Q: The target is a WYL domain-containing protein from an Alphaproteobacteria bacterium: MAVANIHKALEEAIRTRRQVELRYMDDDGFRVFEPYVLHVLGGMHRVVSGVQVSHSQDKDMANSWGCLEVAQISEVKLREQTFRPHRGFSSFAVERYQHVTCAVDRS

The starting binder is a nanobody, numbered sequentially along its chain: QVQLQESGGGLVQAGGSLRLSCAASGRTIRNYDMGWFRQAPGKEREFVATIYGGINITYYTDSVKGRFTISRDNAKNTVYLQMNSLKPDDTAVYYCAAVRSLGILGTSPDDYDYWGQGTQVTVSS

The two are predicted to dock like this:
Amino acid sequence: MAVANIHKALEEAIRTRRQVELRYMDDDGFRVFEPYVLHVLGGMHRVVSGVQVSHSQDKDMANSWGCLEVAQISEVKLREQTFRPHRGFSSFAVERYQHVTCAVDRS
Amino acid sequence: QVQLQESGGGLVQAGGSLRLSCAASGRTIRNYDMGWFRQAPGKEREFVATIYGGINITYYTDSVKGRFTISRDNAKNTVYLQMNSLKPDDTAVYYCAAVRSLGILGTSPDDYDYWGQGTQVTVSS
């Protein structure tokens, strides 16, 4: 899939608070991810940050906050499963991120 | 719950190199943003570098870009700051800091929950 299509799917998942299945870098499996915010990290890297519900290759990363470089996502599929944003994430957190294009809590 | 201990500071001549270490205990640092800050006498603690949890991205203050390298060894639960081409202006107490990763830039001391005791770096002219 093209990077633009991945970004749009992540935006849709954030707006509708839906989990996604995604394939990241050279992983041989999918992760289930709850996307919270699309932004820039480290000055120039477009990333999506959120909760990694499952990690096919690293179970220690499951149920942890993760930052994924959008350019390294090769596939994304929206799941029917929705999520409720974590209580510790708030609208004020958006001010702490660079170049936010989409975040939960705006709906 | 995270304990941080810096080491590797000392006296070095301008142009020299030092490697600082920050050993973490209590929790693995894989999912933590780890930062280095420094404080010169009479000044506020200032940002030096951050390495983000769970991702291969680093960020540096402008005055150290190209000279300093932050790195992490998850197996040793340790973060390093390799400091090359040292200048007298780099003289400071260097502090290691940690916070559970949120994807924020991490350039303010207030962004971090856990701190080490500091290690002195002195660069003579």

A: All structures and outcomes here are computed, and none is measured by experiment.

Q: The binder's Tyr59 in CDR2 rests on target Gly42, and its Ser101 in CDR3 grazes target Trp65 and Cys67. Suppose Y59H and S101L are introduced. What happens to binding?

A: It probably weakens, so the starting design remains the incumbent. The mutant has no reliably modelled position on the target. Leucine may be too bulky for the serine's place, but the two effects cannot be separated.

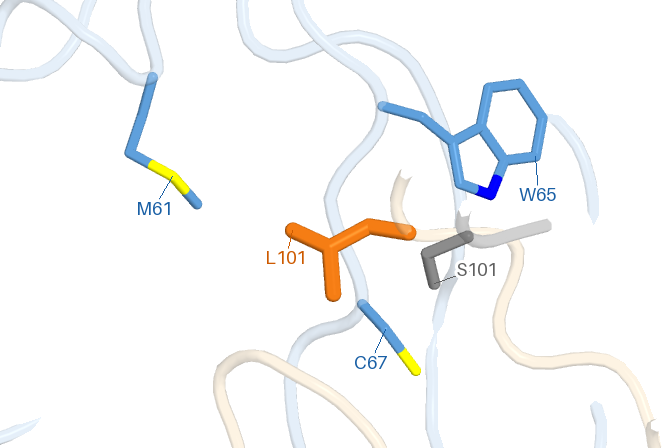
S101L beside target Met61, Trp65 and Cys67, with the old side chain gray, the new one orange and the target's residues blue. Here and below, any dashes link polar atoms that lie close in one sampled model; the text follows the consensus of the predictions, so the two can differ.

Q: In CDR2, Tyr52 lies against target Leu41, and Ile55 against target Cys67 and Leu68. Do Y52S and I55M make this a weaker binder?

A: Yes, weaker by prediction, with no dependable binding arrangement. Serine removes an aromatic ring from beside a leucine, and methionine is more flexible than isoleucine. Either could loosen this hydrophobic contact.

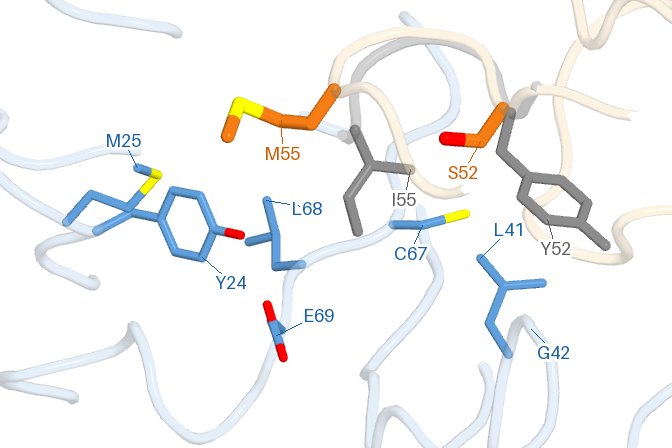
I55M and Y52S, laid onto the earlier design's pose, near target Leu41, Cys67 and Leu68.

Q: In CDR3, Arg100 brushes target Ser64, while Gly103 lightly meets target His39, Leu41, Ser49, Cys67 and Tyr97. Before I order R100L with G103V, do they hurt binding?

A: Yes, predicted binding suffers, and the mutant's placement is uncertain. Valine branches close to the backbone and may fit poorly where glycine sits, though losing the arginine's charge could also matter.

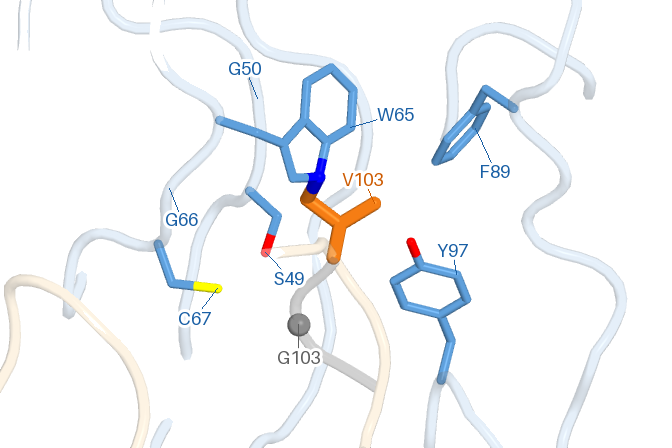
G103V among target Ser49, Trp65, Cys67 and Tyr97.

Q: The binder's Ile57 in CDR2 contacts target His45, and its Tyr59 contacts target Gly42. Is the I57V, Y59F mutant an improvement over the incumbent?

A: No, it is a predicted step backward, without a trustworthy model of the complex. These conservative replacements remove only a methyl group and a hydroxyl, and the contacts do not reveal which loss matters.

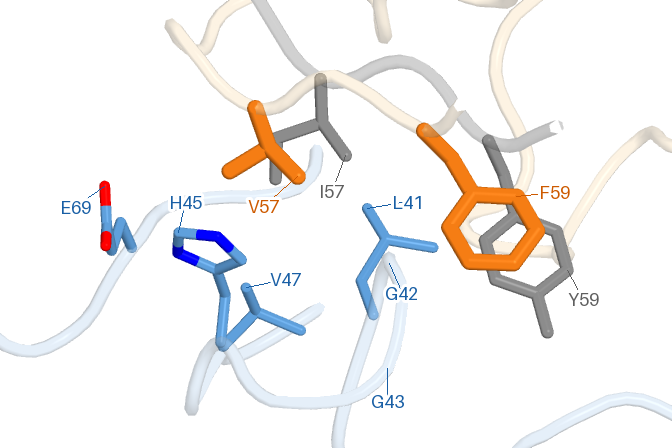
I57V and Y59F near target Gly42, Gly43 and His45.

Q: Arg30 in CDR1 forms a salt bridge with target Asp58, and the binder's Gly103 skims the surface around target Leu41 and Cys67. Are R30N and G103R favourable for binding?

A: No, they are predicted to be unfavourable, and no clear binding mode emerges. Asparagine cannot keep a salt bridge, and arginine may be too long and charged for the partly hydrophobic surroundings of position 103.

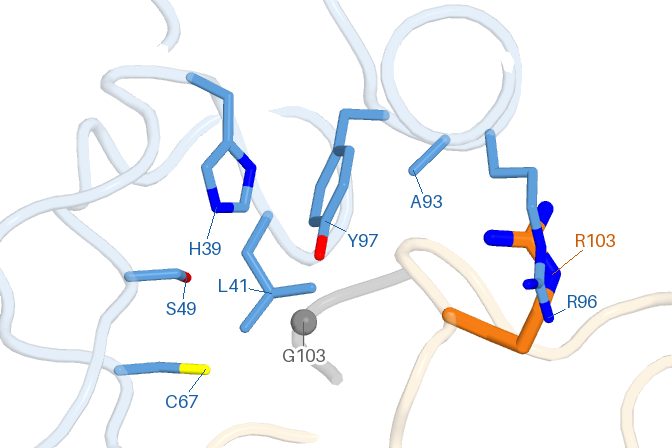
G103R, laid onto the earlier design's pose, near target His39, Leu41, Arg96 and Tyr97.

Q: The binder's Ile55 sits against target Cys67 and Leu68, and Asp111 in CDR3 pairs with target Arg96. Suppose I55L and D111Y go in. What happens?

A: Binding probably weakens, and the complex cannot be modelled with confidence. Tyrosine removes the negative charge facing the target's arginine, a plausible cost, although leucine's different branching may contribute.

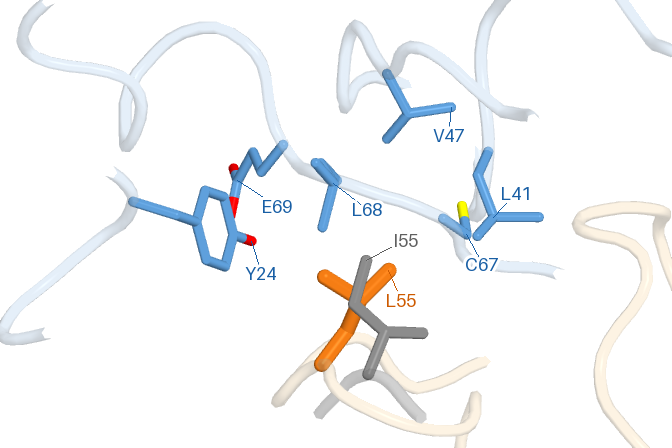
I55L near target Tyr24, Cys67, Leu68 and Glu69.

Q: The binder's Tyr52 touches target Leu41, and Ile104 in CDR3 leans on target Arg96 and Tyr97. Do Y52R and I104F weaken binding?

A: Yes, the prediction is weaker, with no settled placement. Both mutants lacking a ring at position 52 lose, hinting that target Leu41 prefers an aromatic neighbour. Phenylalanine at 104 cannot be judged separately.

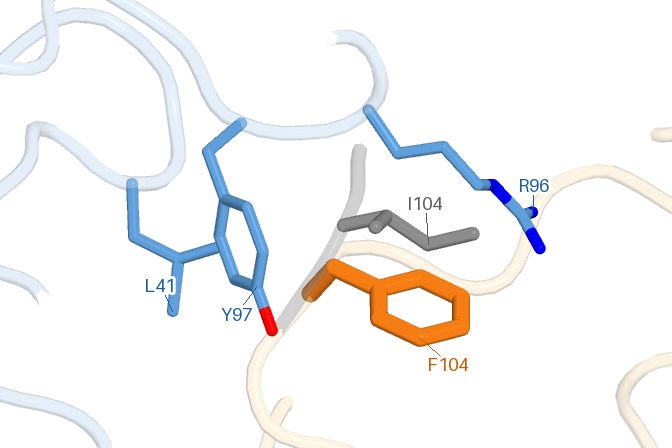
I104F beside target Leu41, Arg96 and Tyr97.

Q: The binder's Arg30 pairs with target Asp58, and the backbone of Leu102 in CDR3 hydrogen-bonds to target Trp65 and Tyr97. Would ordering R30L with L102V cost me binding?

A: Yes, binding is expected to suffer, and the docking is unreliable. Leucine gives up the salt bridge, while valine's branching might disturb the backbone that makes those hydrogen bonds.

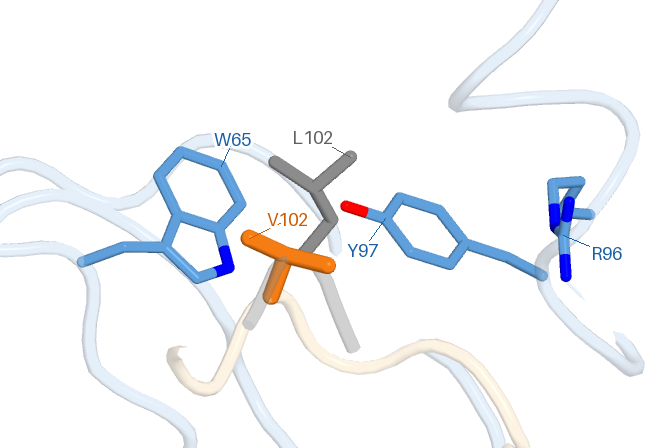
L102V near target Trp65, Arg96 and Tyr97.

Q: In CDR3, Ile104 contacts target Arg96 and Tyr97, and Leu105 contacts target Gln98. Do I104L and L105E improve on the incumbent?

A: Yes, a predicted improvement, and this mutant becomes the incumbent. Glu105 stays against target Gln98 and hydrogen-bonds to the backbone of target Gly42, while Leu104 retains target Arg96 but loses Tyr97. The binder's Ile57 also reaches target Glu69, and its Tyr59 target Gly43. Glycine leaves the backbone accessible, so the glutamate may anchor CDR3 there, though neither replacement appears alone.

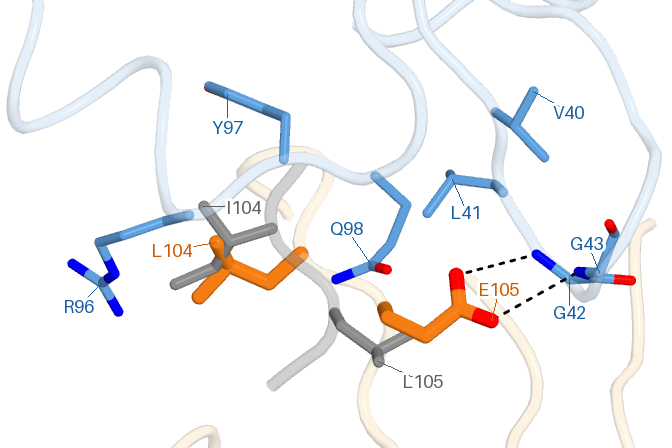
L105E and I104L near target Gly42, Arg96, Tyr97 and Gln98.

Q: Asn31 in CDR1 rests against target Met61, and the binder's Gly103 sits loosely by target Leu41 and Cys67. Are N31Y and G103L favourable?

A: No, strongly unfavourable in the prediction, with no credible bound arrangement. Tyrosine may crowd the methionine, or leucine may be the wrong shape for position 103.

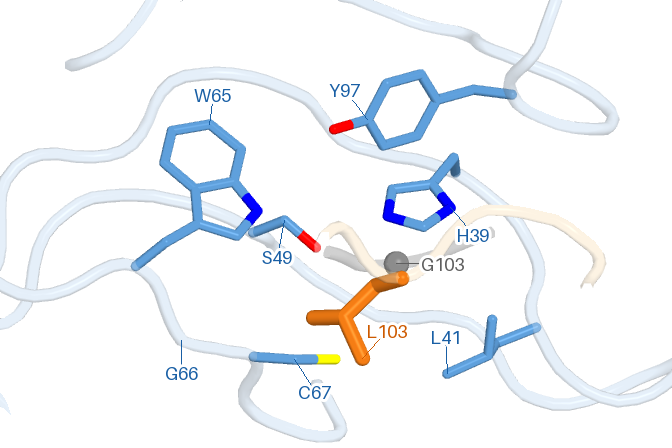
G103L among target His39, Leu41, Cys67 and Tyr97.

Q: The binder's Tyr59 now lies over target Gly42 and Gly43, and its Gly103 still makes only glancing contact. Suppose Y59H and G103H are introduced. What happens?

A: Predicted binding improves greatly, giving a new incumbent. His59 sits on target Gly42 and hydrogen-bonds to its backbone, while His103 settles against target Leu41, Gly66 and Cys67. The binder's Ile57, Leu104 and Glu105 also gain contact with target Leu41, Tyr97 and Gly42, respectively.

A flat, polar ring may fill the space at 103 in a way that valine, arginine and leucine do not. Y59H also appears in the losing first mutant, so its partner replacement or the background evidently matters.

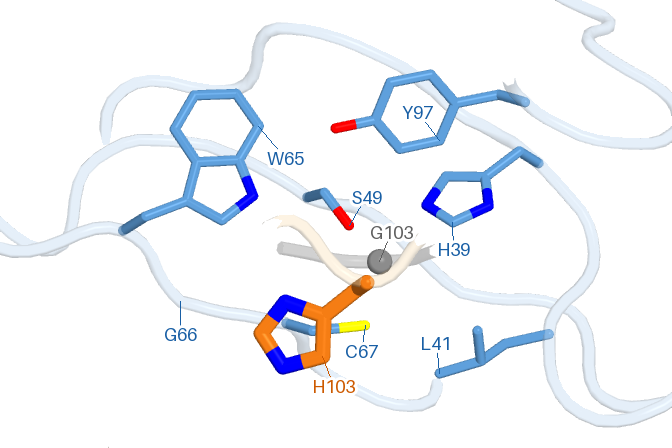
G103H among target Leu41, Gly66, Cys67 and Tyr97.

Q: The binder's Tyr52 touches target Leu41 and Gly42, and its His59 hydrogen-bonds to that glycine's backbone. Do Y52F and H59Y make a weaker binder?

A: Yes, weaker as modelled, so the incumbent stands. Phe52 keeps target Leu41 but loses Gly42. Tyr59 covers target Gly42 and Gly43 without the hydrogen bond, and the binder's Glu105 picks up target Leu41. The loss suggests that polar groups near this glycine loop help.

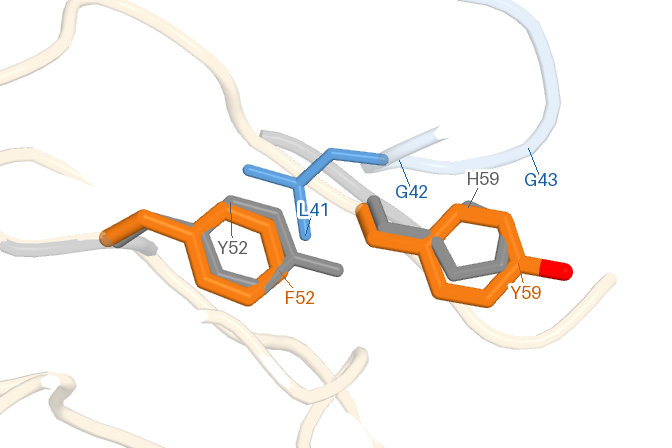
H59Y and Y52F near target Leu41, Gly42 and Gly43.

Q: Thr58 in CDR2 just brushes target Gly42, and the binder's Ser101 just brushes target Trp65. Before I order T58Y with S101I, do they hurt?

A: Yes, predicted binding suffers badly, and the mutant cannot be placed reliably. Both mutants with a larger hydrophobic residue at 101 lose, so space there may be tight, but the bulky Tyr58 could also be responsible.

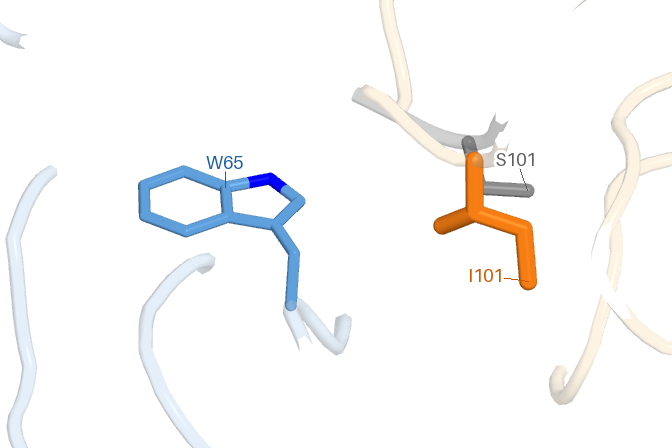
S101I beside target Trp65.

Q: The binder's Arg30 bridges to target Asp58, while its own Thr58 grazes target Gly42. Is the R30Y, T58L mutant an improvement?

A: No, a predicted step backward. Tyr30 rests on target Met61 in place of the salt bridge, and Leu58 still only grazes target Gly42. Asparagine, leucine and tyrosine at 30 all appear in losing mutants, suggesting that the positive charge is useful.

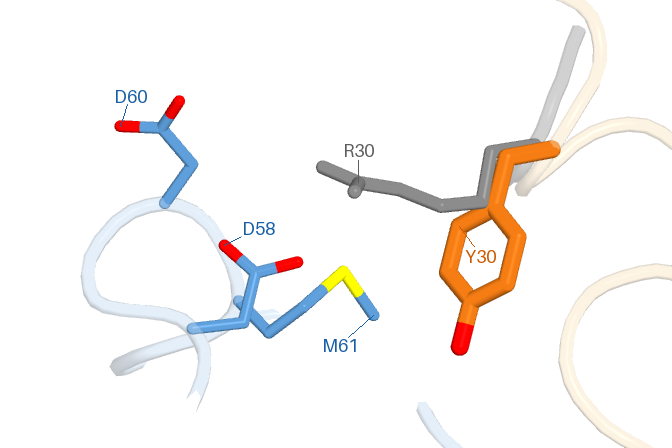
R30Y near target Asp58, Asp60 and Met61.

Q: Gly54 in CDR2 lightly meets target Cys67, and the binder's Leu104 lies against target Arg96 and Tyr97. Are G54R and L104D favourable?

A: No, they are predicted to be very unfavourable, with no dependable complex. Aspartate might seem a match for arginine, but it probably sacrifices nonpolar contact with the arginine's stem and the tyrosine's ring. Replacing Gly54 could also strain CDR2.

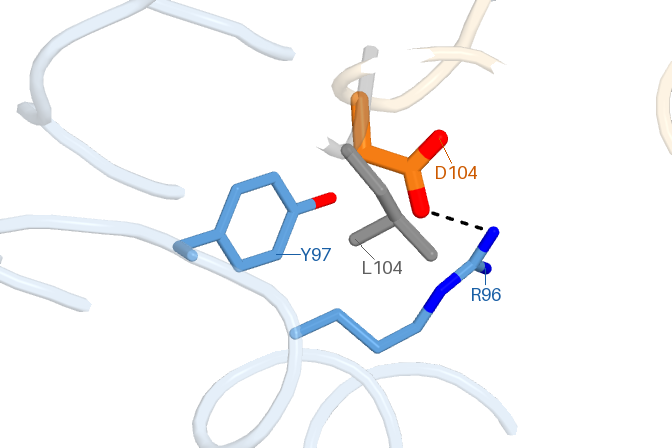
L104D beside target Arg96 and Tyr97.

Q: The binder's Leu102 makes backbone hydrogen bonds to target Trp65 and Tyr97, and its Leu104 contacts target Arg96 and Tyr97. Suppose L102M and L104Y go in. What happens?

A: Binding likely improves, and this mutant takes over as the incumbent. Met102 preserves the hydrogen bonds and adds contact with target Trp65, while Tyr104 keeps the same partners as the leucine. Flexible methionine may mould to the tryptophan, and a ring suits arginine and tyrosine neighbours. The earlier loss with Phe104 may therefore reflect its companion, Y52R.

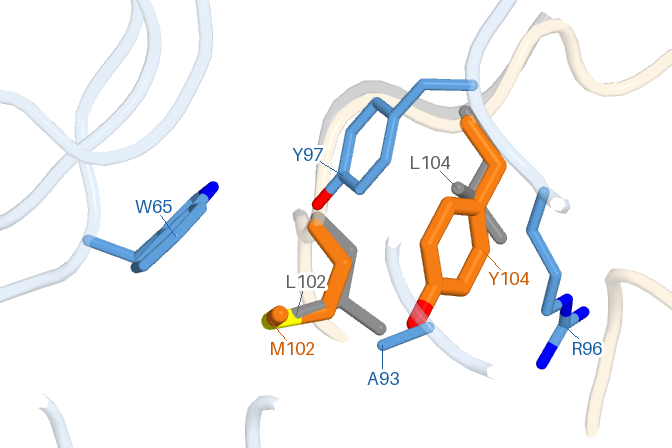
L104Y and L102M near target Trp65, Arg96 and Tyr97.

Q: The binder's Met102 lies against target Trp65, and its His103 against target Leu41, Gly66 and Cys67. Do M102R and H103G weaken binding?

A: Yes, predicted binding is weaker, so the incumbent stays. Arg102 keeps the backbone hydrogen bonds but no longer nestles against the tryptophan, and Gly103 makes only faint contacts. The poorer fit at both positions probably explains the loss.

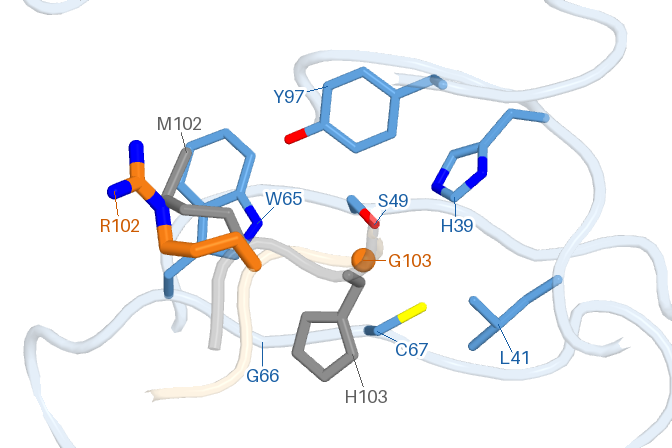
H103G and M102R near target Leu41, Trp65, Gly66 and Cys67.

Q: Which design is best overall?

A: The one carrying Y59H, L102M, G103H, I104Y and L105E. It is predicted to bind far better than the start, with a confidently modelled interface.

Its sequence is: QVQLQESGGGLVQAGGSLRLSCAASGRTIRNYDMGWFRQAPGKEREFVATIYGGINITHYTDSVKGRFTISRDNAKNTVYLQMNSLKPDDTAVYYCAAVRSMHYEGTSPDDYDYWGQGTQVTVSS

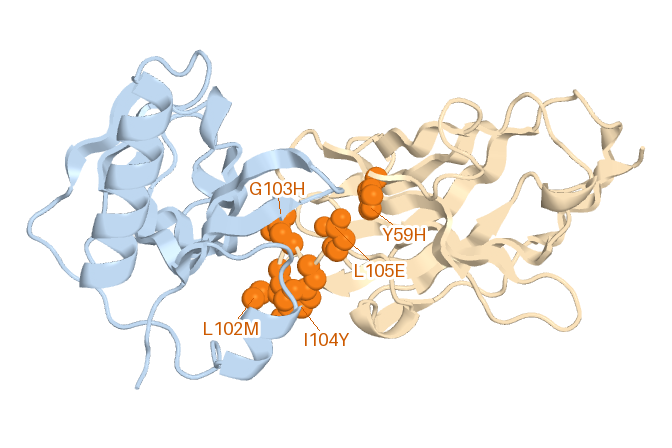
The whole final complex, with the target pale blue, the binder pale orange and the side chains that differ from the start as orange spheres.

Q: What does this target want from a binder?

A: The predictions favour a close-fitting CDR3: methionine at 102 against target Trp65, with its backbone bonded to target Trp65 and Tyr97; histidine at 103 against target Leu41, Gly66 and Cys67; and tyrosine at 104 against target Arg96 and Tyr97. They also favour hydrogen-bonding side chains facing the target's glycine loop, with the binder's His59 reaching the backbone of Gly42 and its Glu105 that of Gly42 and Gly43.

Around these, the binder's Tyr52 covers target Leu41, its Ile55 and Ile57 supply nonpolar contact near target Cys67 and His45, and its Asn31 meets target Met61. Complementary charges complete the interface: binder Arg30 with target Asp58 and Asp60, and binder Asp111 with target Arg96.

The predictions argue against removing those charges, losing the ring at 52, adding bulk at 101, putting valine, leucine or arginine at 103, or putting aspartate at 104. Since all replacements come in pairs, these preferences for individual positions remain inferences.